# A nanobody against a manganese transport regulator

The target is the manganese transport regulator of Peptoniphilus. Its site is largely helical, with aromatic side chains among many charged ones. Every structure and outcome here is inferred by computation, and none is measured.

Target sequence: MSPSKEDYIKNIFKDIEERGYSLNKDLSFYLKVSKPSVTEMIKKLSEEGLVYVENQKIYLTRDGEKIAKKLISIHRLWEQFLEKVLDFDEDEIHDQADLLEHATGDKLMESLNKHLDYPKICPHGQKVYINLED

Starting nanobody: EVQLVESGGGLVQPGRSLTLSCAASGFTFSKYIMGWYRQAPGKQRELVAAINDDITEYADSVKGRFTISRDNAKNSIYLQMNSLRPEDTALYYCAASYGGDFRFKYWGQGTQVTVSS

Numbering runs sequentially along each chain, without an antibody scheme. Initially, the binder's CDR1 loop reaches target D91 and D95, CDR2 lies against target F29 and K32, and CDR3 meets target K14, E18, Y30, E90 and H94. Each mutant is built on and compared with the reference, the best design so far.

## CDR1, CDR2 and their neighbours

Problem: Binder I33 rests on target F29 and Y30, while binder N52 hydrogen-bonds to their backbone. What do I33M and N52I do?

Solution: The mutant comes out far behind in the prediction, with no reliable placement on the target. Isoleucine cannot make asparagine's side-chain hydrogen bonds, a plausible cost, though I33M may contribute.

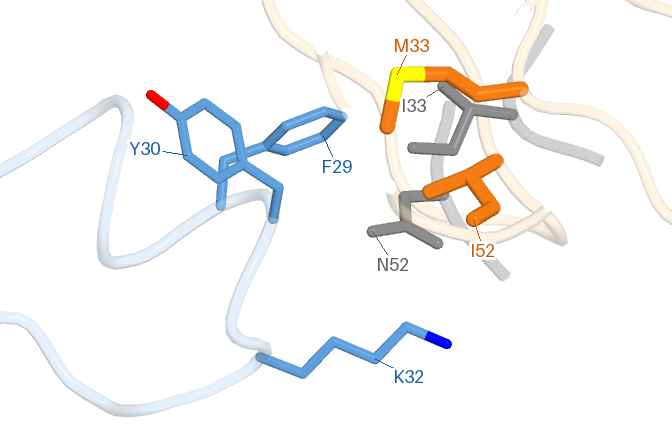
N52I and I33M beside target F29, Y30 and K32, with old side chains gray, new ones orange and target residues blue. Throughout, dashed lines are the polar contacts of just the one model drawn; the text counts only contacts that most of the models share.

Problem: Binder D53 forms a salt bridge with target K32, and binder D101 grazes target K14 and Q126. How do D53L and D101Y fare?

Solution: They come out behind in the prediction, and the pose is uncertain. Removing a charge pair may hurt, as may tyrosine's bulk.

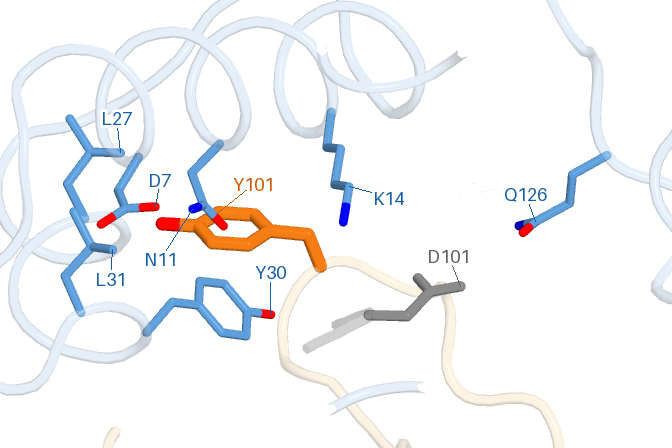
D101Y laid onto the earlier pose, near target N11, K14, Y30 and Q126.

Problem: Binder K31 pairs with target D95, while binder I51 scarcely meets target F29. What follows from K31R and I51L?

Solution: The prediction puts this mutant behind. No dependable pose emerges, so contacts cannot explain why such conservative edits cost anything.

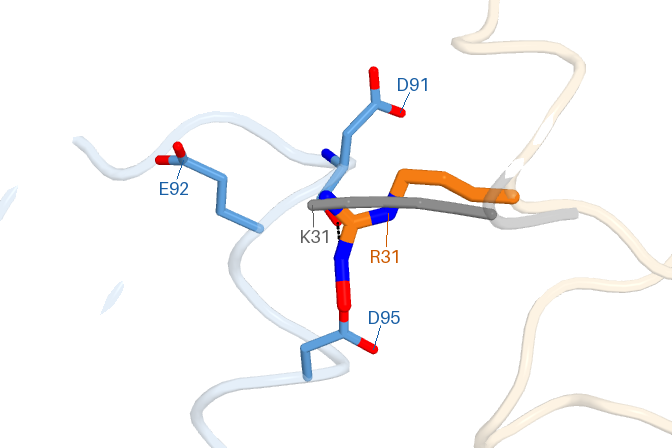
K31R beside target D91, E92 and D95.

## CDR3 and the charged helices

Problem: Binder F102 lies against target Y30, and binder K105 bridges to target E90. What happens with F102V and K105D?

Solution: This pair comes out ahead in the prediction and becomes the reference. Both new side chains touch the target only lightly, but binder Y37 gains a hydrogen bond to target E18, and binder R103 settles against target N11. The benefit may come from the binder reseating itself.

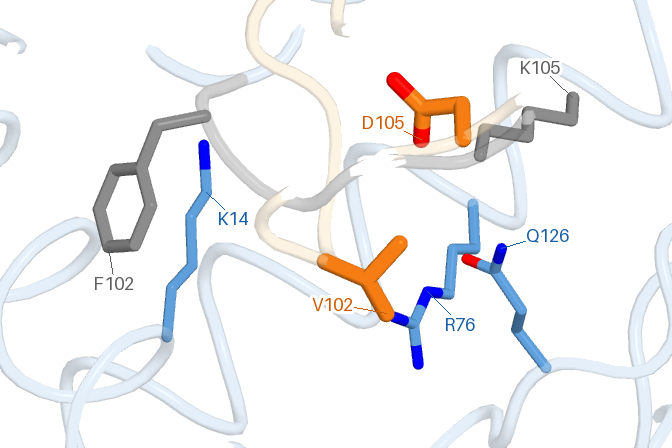
F102V and K105D near target K14, R76 and Q126, with the old binder laid onto the new pose.

Problem: Binder Y58 brushes target K25, while binder Y98 lies on target H94 and hydrogen-bonds to target D95. Where do Y58W and Y98K lead?

Solution: The mutant comes out about level in the prediction, so the reference stays. Backbone hydrogen bonds link W58 to target K25 and K98 to target H94. These perhaps offset the loss of Y98's packing and of binder Y106's hold on target E90.

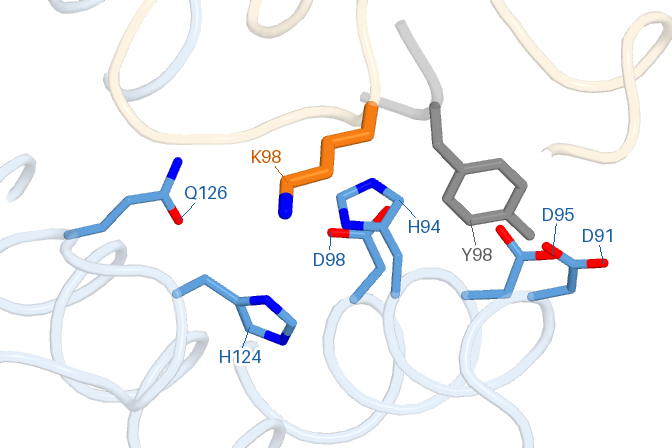
Y98K near target D91, H94 and D95.

## Where CDR2 and CDR3 meet the target

Problem: Binder N52 bonds to the backbone of target F29 and Y30, and binder D101 now pairs with target R76. What about N52Y with D101Q?

Solution: In the prediction they fall far behind, without a trustworthy pose. A ring probably fits poorly where asparagine meets the backbone, and neutral glutamine cannot keep the salt bridge.

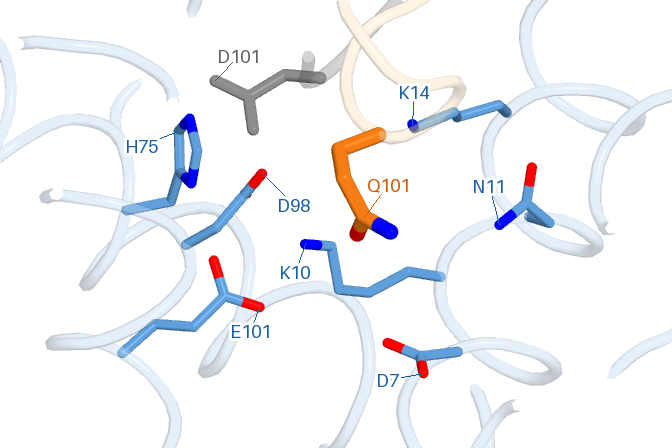
D101Q laid onto the earlier pose, near target K10, K14 and H75.

Problem: Binder D53 pairs with target K32. Binder R103 bridges to target D15, hydrogen-bonds to target N11 and lies along target K14, E18 and Y30. How do D53G and R103H compare?

Solution: The mutant comes out behind in the prediction. G53 makes no lasting contact and H103 only skims the surface. Binder D101 finds a salt bridge with target K14, apparently too little compensation.

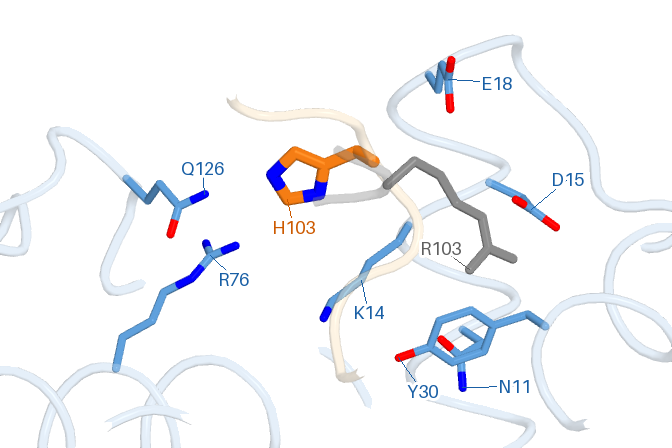
R103H among target N11, K14, D15 and E18.

Problem: Binder Y32 hydrogen-bonds to target D91, and binder E57 rests on target F29 near the acidic target D26. What do Y32F and E57V change?

Solution: The prediction has them roughly level, and neither is kept. V57 sits against target K25 and F29, but F32 loses its contact, and binder T28 and K31 lose bonds to target D91 and D95. A CDR2 gain may cancel a CDR1 loss.

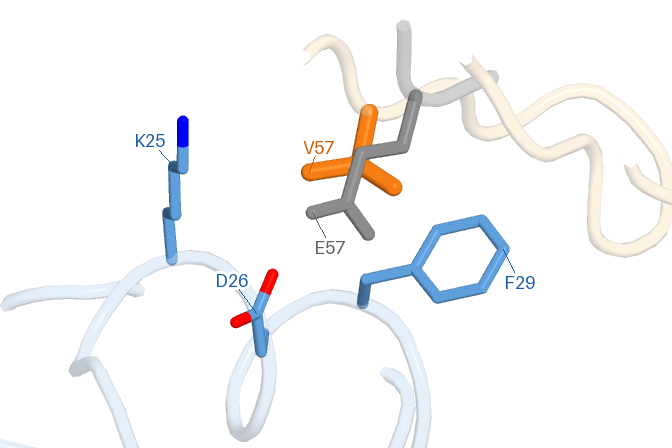
E57V beside target K25, D26 and F29.

Problem: Binder N52 still holds the backbone of target F29 and Y30, and binder D101 still pairs with target R76. What comes of N52F and D101Q?

Solution: This mutant lands far behind in the prediction, with no convincing placement. Phenylalanine, like tyrosine, lacks asparagine's amide, but both rings arrive with D101Q, so the causes remain entangled.

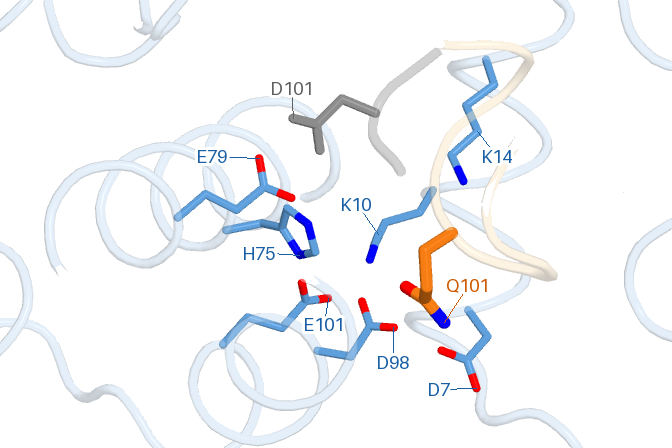
D101Q laid onto the earlier pose, near target K14, H75 and E79.

Problem: Binder E57 touches target F29 near target D26. Binder R103 bonds to target N11 and D15, close to the positive target K14. What do E57L and R103D bring?

Solution: They come out ahead in the prediction, and both carry forward. L57 covers target K25 and F29. D103 takes over the salt bridge to target R76 from binder D101, which now hydrogen-bonds to target H94. Each edit plausibly relieves a repulsion, though neither is tested alone.

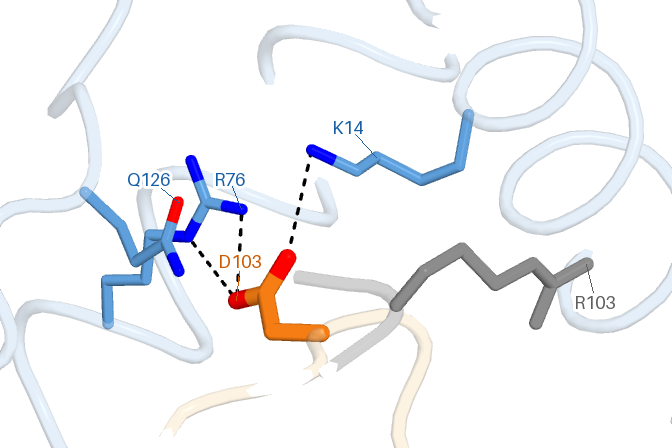
R103D near target K14, R76 and Q126, with the old binder laid onto the new pose.

## The aromatic patch and its surroundings

Problem: Binder I55 leans on target F29, and binder F104 makes a backbone hydrogen bond to target Q126. How do I55L and F104W fare?

Solution: The prediction places the mutant ahead, making it the reference. L55 reaches target K32 as well as F29, while W104 keeps the backbone bond and adds contact with target Y30. Burying more of this nonpolar surface probably helps.

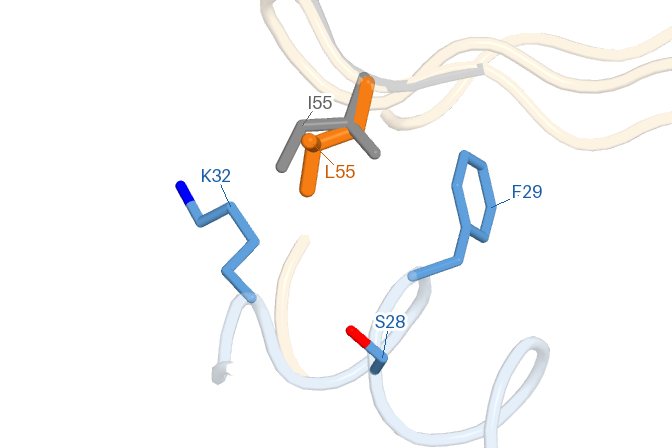
I55L beside target S28, F29 and K32.

Problem: Binder L57 covers target K25 and F29, and binder D101 hydrogen-bonds to target H75 and H94. What follows from L57Y and D101Q?

Solution: The pair comes out behind in the prediction. Y57 trades packing on target K25 for a hydrogen bond to target R19, and Q101 leaves the histidines for target D98. The new bonds seem worth less than the contacts they replace.

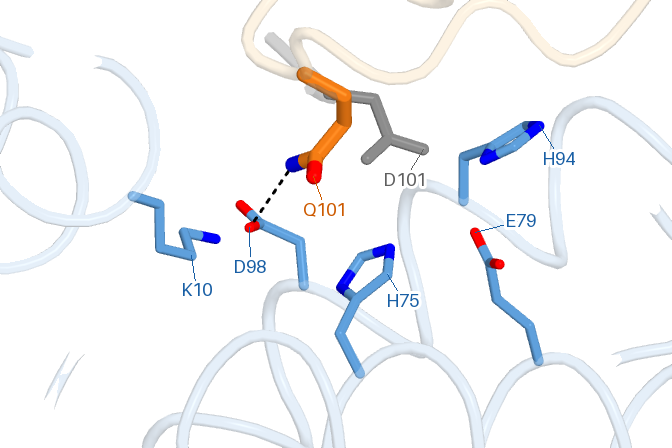
D101Q among target H75, H94 and D98.

Problem: Binder T56 hardly reaches target F29, while binder Y106 hydrogen-bonds to target E90 and rests on target H124. What happens with T56I and Y106W?

Solution: Mutant and reference come out about even in the prediction, and the reference stands. I56 remains peripheral, and W106 keeps the same partners with added packing on target E90. Either hydrogen-bonding ring seems to serve.

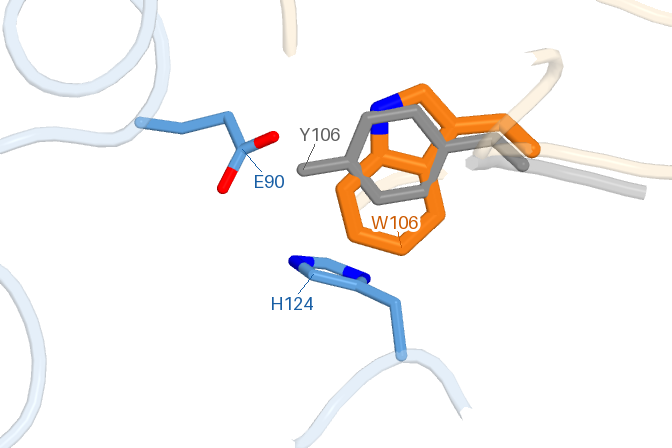
Y106W beside target E90 and H124.

Problem: Binder N52 and L55 both lie against target F29 and K32, with N52 also bonding to the target backbone. Where do N52M and L55Y lead?

Solution: This mutant ends up behind in the prediction. M52 preserves the packing without the hydrogen bonds, and Y55 loses target K32. Every mutant replacing N52 trails, suggesting that its amide matters, although each carries a second edit.

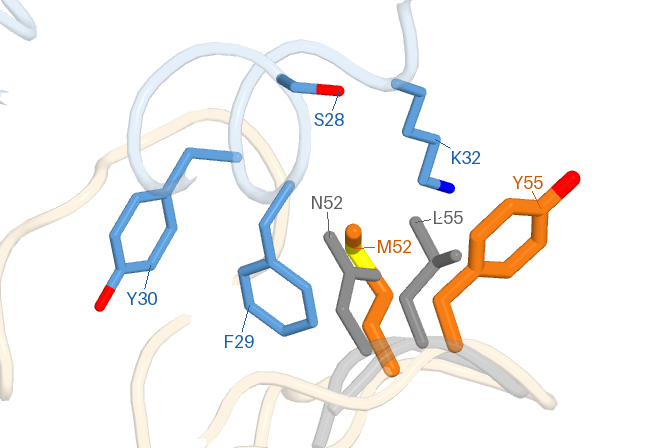
N52M and L55Y beside target S28, F29, Y30 and K32.

Problem: Binder I51 grazes target F29, and binder D103 now bridges target K14 and R76. What do I51L and D103W do?

Solution: They come out behind in the prediction. L51 stays marginal, W103 merely leans on target K14, and binder I33 and Y98 lose some packing. The missing salt bridges are the likely cost, but I51L, present in an earlier trailing mutant, may share the blame.

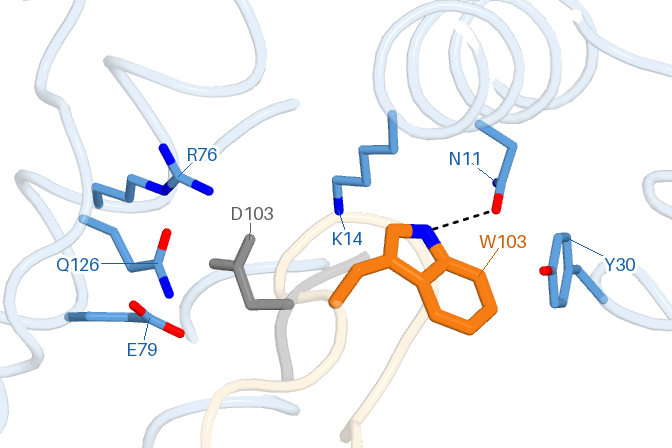
D103W among target K14, R76, E79 and Q126.

## The whole interface

The best design carries I55L, E57L, F102V, R103D, F104W and K105D. It comes out far ahead of the start in the prediction, with moderate confidence in its modelled interface.

Final sequence: EVQLVESGGGLVQPGRSLTLSCAASGFTFSKYIMGWYRQAPGKQRELVAAINDDLTLYADSVKGRFTISRDNAKNSIYLQMNSLRPEDTALYYCAASYGGDVDWDYWGQGTQVTVSS

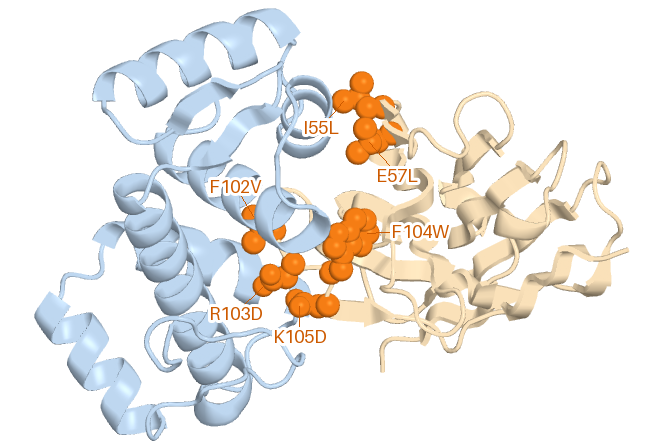
The final complex, with the target pale blue, the binder pale orange and side chains that differ from the start as orange spheres.

Around target F29, Y30 and K32, the predictions favor nonpolar cover from binder L55, L57 and W104, alongside N52's backbone-binding amide and D53's negative charge. In CDR3 they favor a small V102, an aspartate at 103 facing target K14 and R76, and another at 101 facing target H75 and H94. Hydrogen-bonding rings at binder 32, 98 and 106 suit target D91, D95 and E90, though mutants there come out level.

Since edits come in pairs, these preferences are inferences. The predictions argue against replacing binder N52, removing the acids at binder 53, 101 or 103, or putting tyrosine in place of the leucines at 55 and 57.